The starting design is a 64-residue minibinder, modelled with two of its helices lying against a GNAT-family acetyltransferase from Gammaproteobacteria.

Target sequence: MFTITKADDLGFESLYELIYQNMYQLQSELGLAWNTENIKNHYRKKDNWLLKIDEVIVGGFSIEAMENCLFIHSLQIAETEQGGTLGYRAFKHIIKQAHSLQASFIKCCVFDNNKAKELYSSIGFEQLNISKGILELQLDLKDKNNIFLRRLNKLQRQS

Starting binder: SEDYIKKLEDADNKFLFLRGKKEKITKEEEKELEKLVDEIMADKKNYKKLYKKFMKLFDKIEKR

The predicted pose of the binder on its target:
């Protein structure tokens, strides 16, 4: 059974391991040092969530409510589960949270060397800026031409 | 029913996944997949048959 639940302390440790496994090499390629304590402290302070299949952690995300937006600090899918629909399931949940906060945008930063930018593009995120190998991306939650948002609205009316 | 909701959500997510890979899907196939998801949404009585039909087309496209 697929569920999305708020991370407890053990769940956060699992989320950190996913962040490390998926991001260490990318950050190293950009010449940035990996400081475990600082990185853990950064993400521990965020709103952390886990994706689970039959209680097995298969992914997670870290988000933060900001002025008129919901910021995604990290979205990670376990390597063995990548290339499927789990990213779309996570984004549907994140968009529902953004709506409940009445945010107009979802924003994130993605390393230019990260293949995950393809997932963000397929959902309808647009690039606002690039600086020092980091893309700033934004999803406009009021975009009436976005098929991902239209499909989510149709599904929500079933409940 | 929980099975109905699971299958409807799975089909919608799979449709969006294939649409995101535009080089793999024709506009006609995109229309047919979306129509099937909408039919599952509208016809709770026959959803299992409609889901099987959706998966047959989805699998055909993904193998390509």

The binder's first helix supplies most of the hydrophobic contact: Leu8, Phe15, Leu16 and Phe17 cover a surface that includes target Tyr88, Ile147, Phe148 and Leu155. Acidic residues on both helices pair with the target's arginines and lysines, and binder Asp12, Glu34 and Asp38 converge on target Arg151.

Every structure here, like every rise, fall or standstill in binding, is a computational estimate rather than a measurement. Each mutant makes one replacement in the template, the best design so far, and is judged against it.

## Isoleucine at 16

Binder Leu16, on the first helix, rests against target Phe148 and Arg151. Is predicted binding up, down or flat after p.Leu16Ile?

Down, by a lot. The mutant has no reliable modelled position on the target. Isoleucine is as large and oily as leucine but branches closer to the backbone, so shape probably matters here.

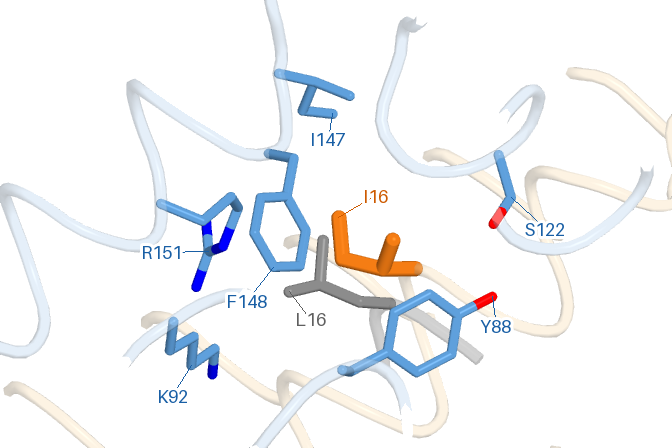
The p.Leu16Ile site, with the old side chain gray, the new one orange, and target residues including Tyr88, Phe148 and Arg151 blue. Dashes in these pictures mark polar contacts in a single prediction; the discussion ignores those that don't recur across predictions.

## Tryptophan at 19

Further along that helix, binder Arg19 leans on target Ile147. If we introduce p.Arg19Trp, should we expect the binder to improve?

No, expect a decline. Trp19 still meets Ile147, but binder Asp10 loses its salt bridge to target Arg89, and binder Phe17 leaves target Gly83 and Gly84. The bulky ring may shift how the helix sits.

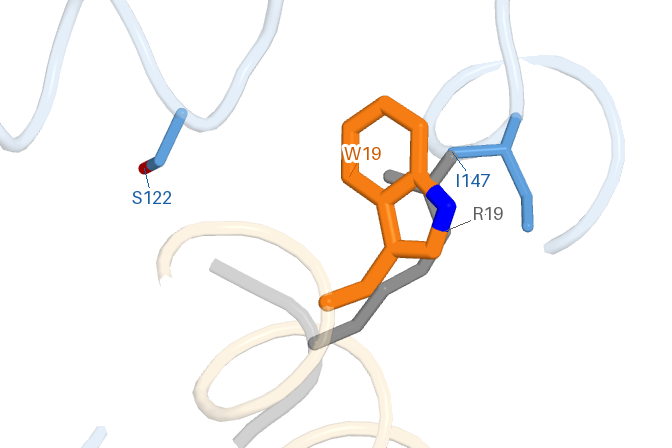
The p.Arg19Trp replacement beside target Ser122 and Ile147.

## Leucine at 13

Binder Asn13, in the first helix, touches target Thr85 and hydrogen-bonds to target Lys92. Gain, loss or no change from p.Asn13Leu?

No real change is predicted, so the template keeps asparagine. Leu13 gives up the hydrogen bond and lies against target Thr85, Tyr88 and Arg89, while binder Asp10 parts from Arg89 and binder Phe17 from Tyr88. The new packing may roughly repay those losses.

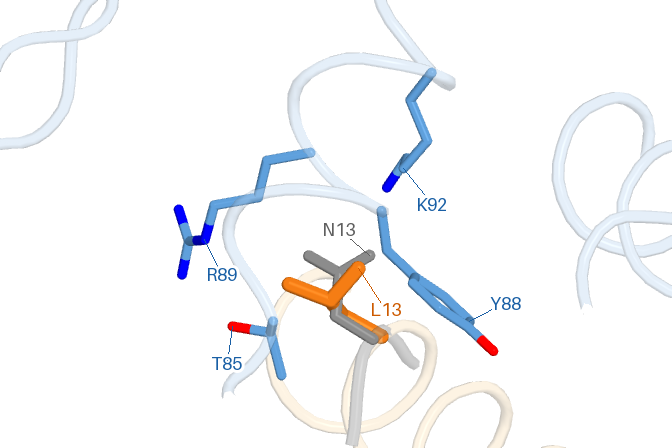
The p.Asn13Leu replacement among target Thr85, Tyr88, Arg89 and Lys92.

## Glutamate at 44

Lys44 sits in a binder loop and only grazes target Gln158. Does p.Lys44Glu send predicted binding up, down or nowhere?

Sharply down, with no dependable docking arrangement. So faint an original contact does not explain the cost of reversing this charge.

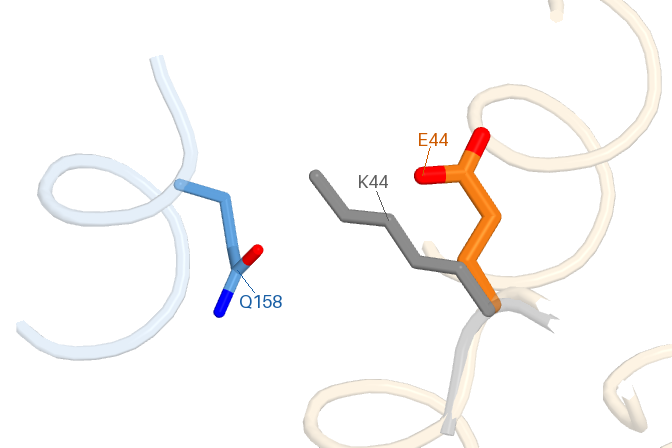
The p.Lys44Glu mutant laid onto the template's pose, near target Gln158.

## Leucine at 30

Binder Glu30, on the second helix, just brushes target Ile147. Should we expect an improvement from p.Glu30Leu?

No, expect a steep decline. The binder's placement becomes uncertain. Leucine near isoleucine sounds like a natural match, and the contacts leave the result unexplained.

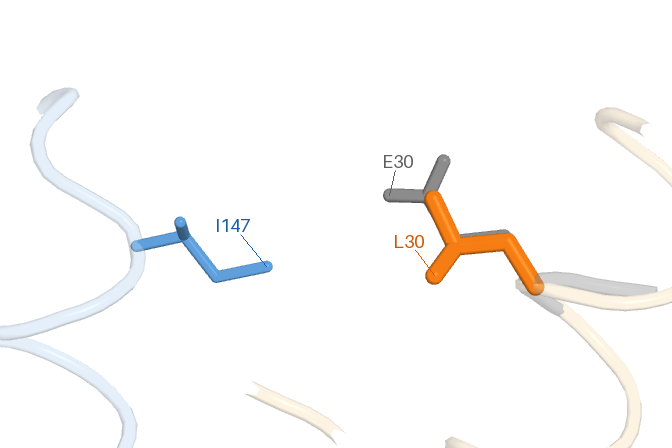
The p.Glu30Leu mutant overlaid on the template's pose, with target Ile147.

## Alanine at 38

Binder Asp38, also on the second helix, forms salt bridges with target Arg151 and Lys154. Is p.Asp38Ala a gain, a loss or no change?

A large predicted loss, and no convincing complex emerges. Alanine cannot pair with either positive side chain, which suggests that these bridges help anchor the second helix.

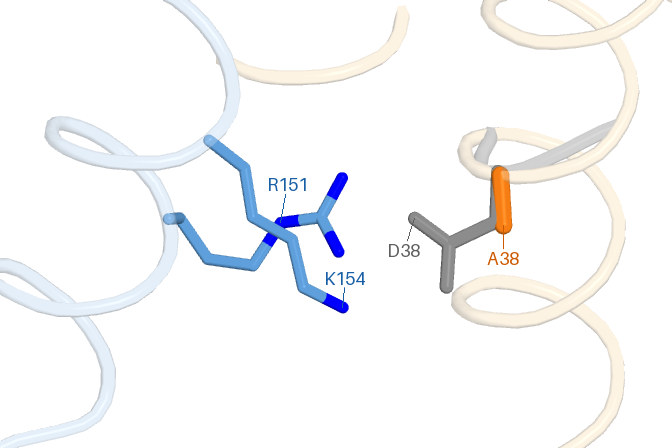
The p.Asp38Ala mutant placed on the template's pose, beside target Arg151 and Lys154.

## Glutamine at 41

Late in the second helix, binder Met41 lies against target Lys154 and Gln158. Up, down or flat: where does predicted binding go after p.Met41Gln?

Up, and this mutant becomes the template. Gln41 hydrogen-bonds to the backbone of target Lys154, touches target Leu155 and Gln158, and bonds to Gln158 through its own backbone. Binder Glu34 gains a salt bridge to target Arg150, though binder Asp10 loses its bridge to target Arg89. Glutamine likely suits this spot by combining methionine's approximate reach with a hydrogen-bonding tip.

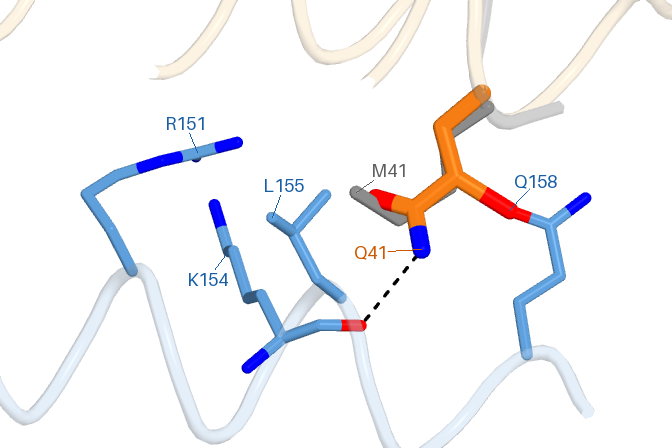
The p.Met41Gln replacement with target Arg151, Lys154, Leu155 and Gln158.

## Leucine at 41

Binder Gln41 now bonds to the target backbone at Lys154 and contacts target Leu155 and Gln158. If we introduce p.Gln41Leu, should the binder improve?

No, expect a large decline. The mutant cannot be placed with confidence. Leucine is shorter, branched and has no amide, so it probably cannot reproduce glutamine's fit or its side-chain hydrogen bond.

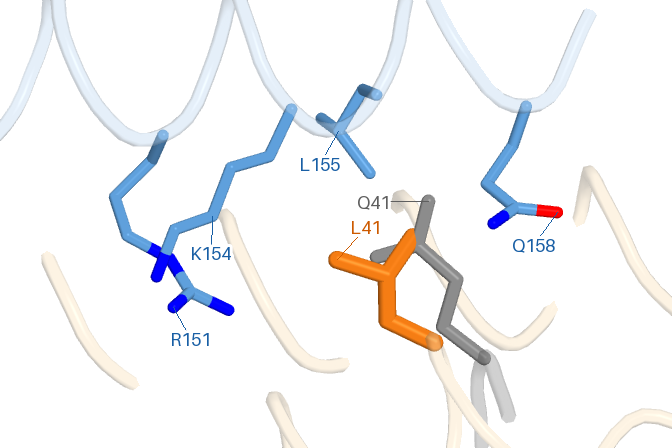
The p.Gln41Leu replacement facing target Arg151, Lys154, Leu155 and Gln158.

## Lysine at 41

With p.Gln41Lys, a positively charged amine replaces the binder amide that meets the backbone of target Lys154. Gain, loss or no change?

A heavy predicted loss, with no trustworthy bound structure. Lysine can donate hydrogen bonds, but its charge may be unwelcome near target Arg151 and Lys154.

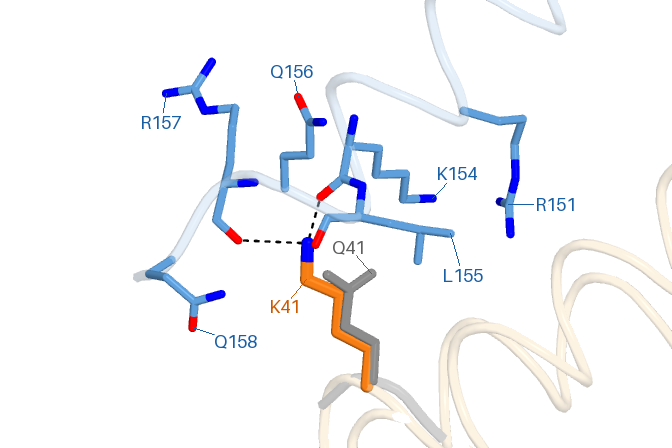
The p.Gln41Lys replacement with target Arg151 and Lys154 through Gln158.

## Serine at 20

Binder Gly20, in the first helix, makes only glancing contact with target Ser122. Is predicted binding up, down or flat after p.Gly20Ser?

Up, so serine joins Gln41 in the template. Ser20 merely skims target Tyr88 and Ser122, while binder Gln41 adds a hydrogen bond to the backbone of target Leu155. The local contacts explain little, though replacing flexible glycine may steady the helix.

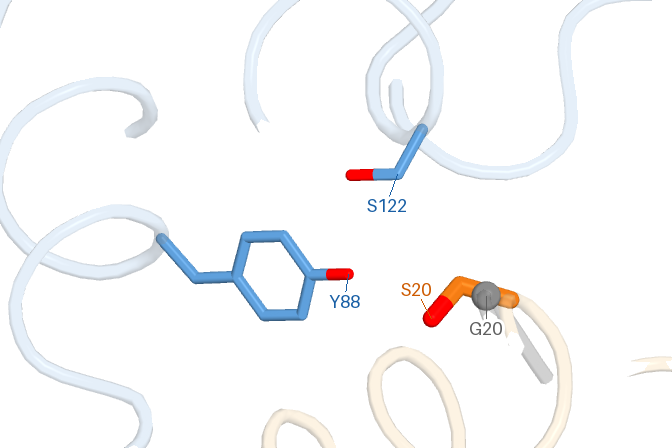
The p.Gly20Ser replacement near target Tyr88 and Ser122.

## Alanine at 16

In this template, binder Leu16 nestles among target Tyr88, Ile147, Phe148 and Arg151. Should we expect p.Leu16Ala to improve the binder?

No, expect a severe decline. Ala16 reaches only Tyr88 and Phe148. Binder Asp12 stops packing against target Arg151, and binder Arg19 comes close to that same positive residue. A new hydrogen bond from binder Ser20 to Tyr88 apparently cannot make up for an underfilled hydrophobic site.

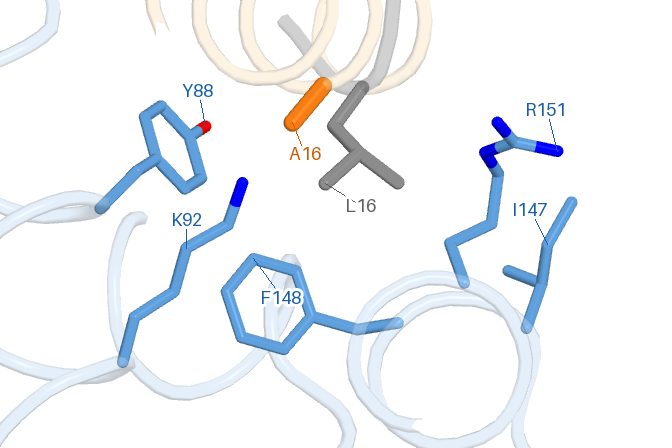
The p.Leu16Ala replacement among target Tyr88, Lys92, Ile147, Phe148 and Arg151.

## Glycine at 16

The replacement p.Leu16Gly removes the whole binder side chain from that same cluster of target residues. Gain, loss or no change?

A large predicted loss, leaving the binding geometry unresolved. Glycine offers no side-chain packing and tends to loosen helices. Together with isoleucine and alanine, it suggests that this site needs both leucine's bulk and its shape.

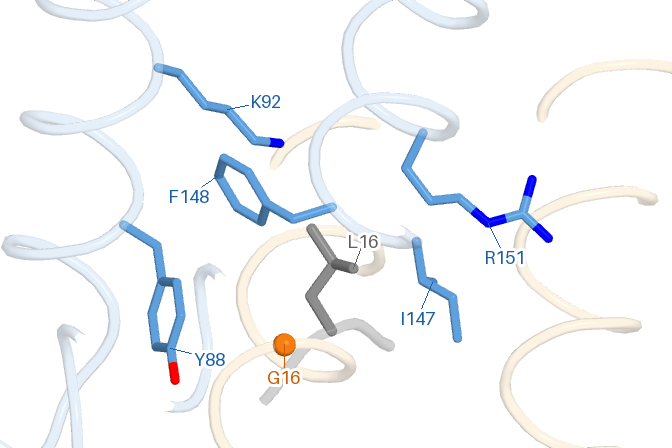
The p.Leu16Gly replacement with target Tyr88, Lys92, Ile147, Phe148 and Arg151.

## Isoleucine at 19

Binder Arg19 still rests on target Ile147. Does predicted binding rise, fall or stay flat after p.Arg19Ile?

It falls. Ile19 keeps the contact, but binder Gln41 loses its bond to the backbone of target Leu155. Since tryptophan also falls short, this position may prefer a flexible chain with a water-friendly tip to a hydrophobic one.

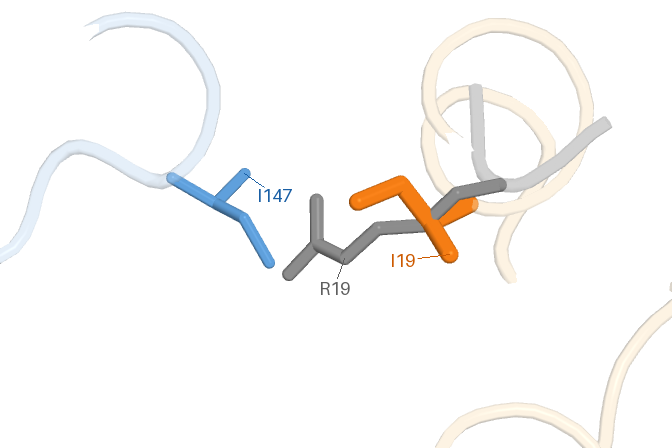
The p.Arg19Ile replacement next to target Ile147.

## Alanine at 8

Early in the first helix, binder Leu8 presses against target Leu155. If we introduce p.Leu8Ala, should we expect a better binder?

No, expect a much poorer one. Ala8 has no lasting contact with the target. Binder Gln41 trades its bonds to the target backbone for one to target Arg151, and binder Phe15 loses contact with that arginine. The leucine pairing probably holds this end of the interface in register.

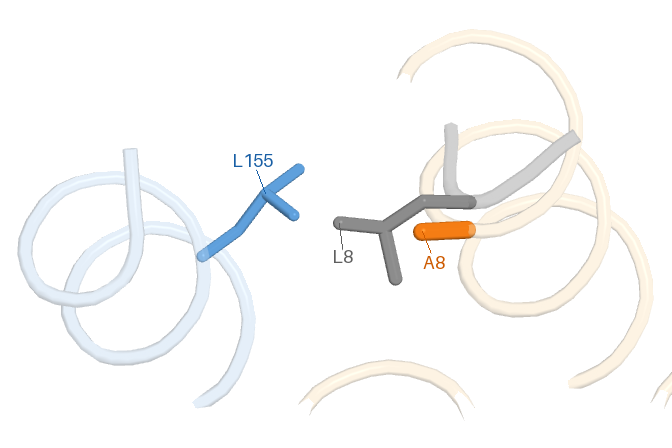
The p.Leu8Ala replacement opposite target Leu155.

## Lysine at 41, with Ser20 present

With Ser20 in the template, binder Gln41 bonds to the backbones of target Lys154 and Leu155 and touches target Gln158. Gain, loss or no change from p.Gln41Lys in this setting?

Again a large predicted loss. Lys41 contacts Leu155 but makes neither backbone bond. Binder Ser20 gains a hydrogen bond to target Tyr88, while binder Asp12 loses packing against target Arg151. A neutral amide still seems the better match for this basic stretch.

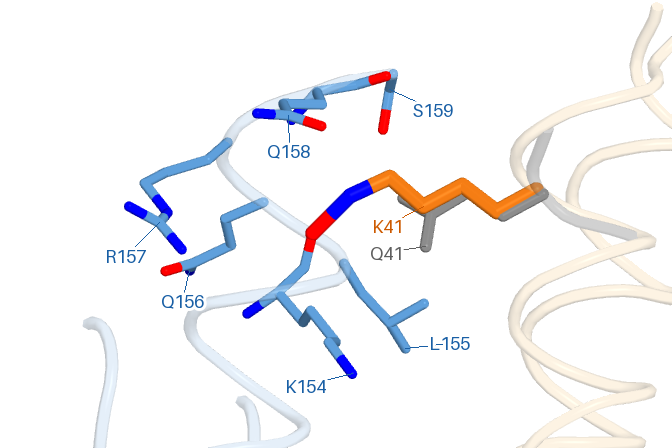
The p.Gln41Lys replacement alongside target Lys154 through Ser159.

## Glutamate at 6

Binder Lys6, near the start of the first helix, has no consistent contact with the target. Up, down or flat: what is predicted for binding after p.Lys6Glu?

Up, and the replacement enters the template. Glu6 forms a salt bridge with target Arg89, and binder Asn13 takes over from binder Phe17 in touching target Tyr88. The charge reversal likely helps by turning a possible repulsion into an attraction.

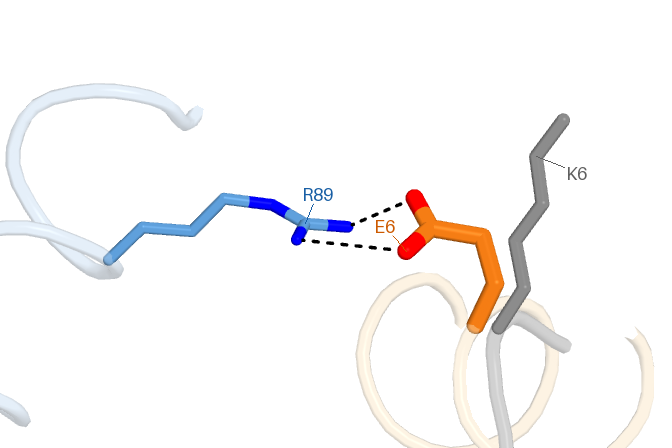
The p.Lys6Glu replacement with target Arg89.

## Glutamine at 13

Binder Asn13 now contacts target Thr85 and Tyr88 and hydrogen-bonds to target Lys92. Should we expect p.Asn13Gln, which lengthens the side chain by one carbon, to improve things?

No, expect a steep decline. Gln13 touches target Thr85 and Arg89 and misses Lys92, and binder Glu6 loses its bridge to Arg89. Binder Phe17 gains contact with target Gly84 and Tyr88, and binder Ser20 bonds to Tyr88. Leucine gives up the Lys92 bond at little cost in the starting design, so the trouble here may be the disrupted Glu6 bridge.

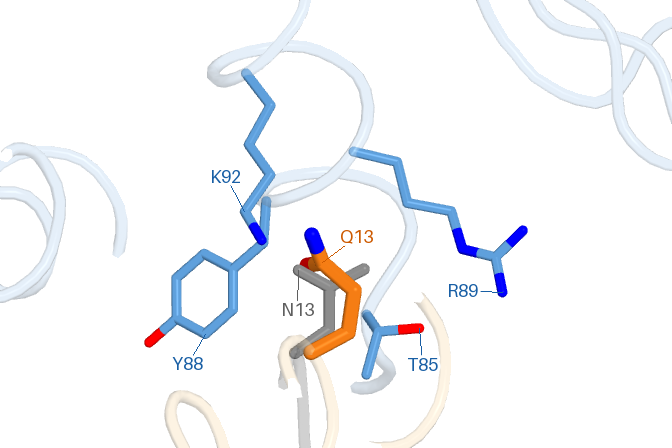
The p.Asn13Gln replacement among target Thr85, Tyr88, Arg89 and Lys92.

## Glutamate at 12

From the first helix, binder Asp12 forms salt bridges with target Lys92 and Arg151 and sits against target Arg151 and Leu155. Gain, loss or no change from p.Asp12Glu?

A large predicted loss, with no well-defined complex. The charge is unchanged, so the extra length probably fits poorly between the two basic partners.

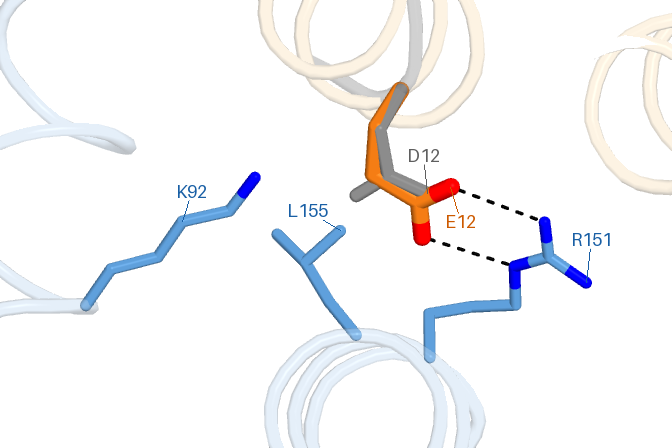
The p.Asp12Glu replacement with target Lys92, Arg151 and Leu155.

## What this target wants

The best design carries p.Lys6Glu/p.Gly20Ser/p.Met41Gln and is predicted to be far better than the starting binder.

Final binder: SEDYIEKLEDADNKFLFLRSKKEKITKEEEKELEKLVDEIQADKKNYKKLYKKFMKLFDKIEKR

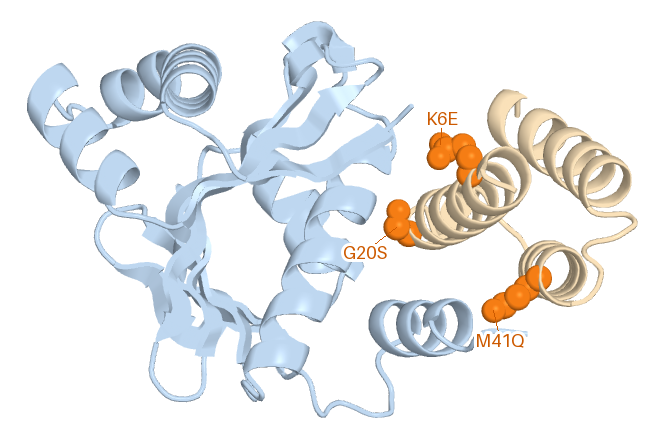
The whole final complex, with the target pale blue, the binder pale orange and the side chains that differ from the start as orange spheres.

The predictions favor a closely fitted hydrophobic center. That means leucine at binder position 16, against target Tyr88, Ile147, Phe148 and Arg151, and leucine at 8, against target Leu155. Binder Phe15 and Phe17 add packing, though no mutant tests them.

Around that center, they favor acids facing the target's positive charges: binder Asp12 for target Lys92 and Arg151, Asp38 for target Arg151 and Lys154, and Glu6 for target Arg89. Binder Glu9 and Glu34 make further, untested salt bridges. Binder position 41 does best with glutamine, which can hydrogen-bond to the target backbone, and position 20 prefers serine to glycine. Position 13 takes asparagine or, at least in the starting design, leucine.

On the binder, the predictions argue against shrinking Leu8 or Leu16, moving the branch at 16, removing the acid at 38, and putting leucine or lysine at 41 or large hydrophobic residues at 19. They also favor keeping Glu30 and Lys44, despite their faint contacts. Even conservative replacements call for care, since one extra carbon at position 12 or 13 brings a large predicted loss.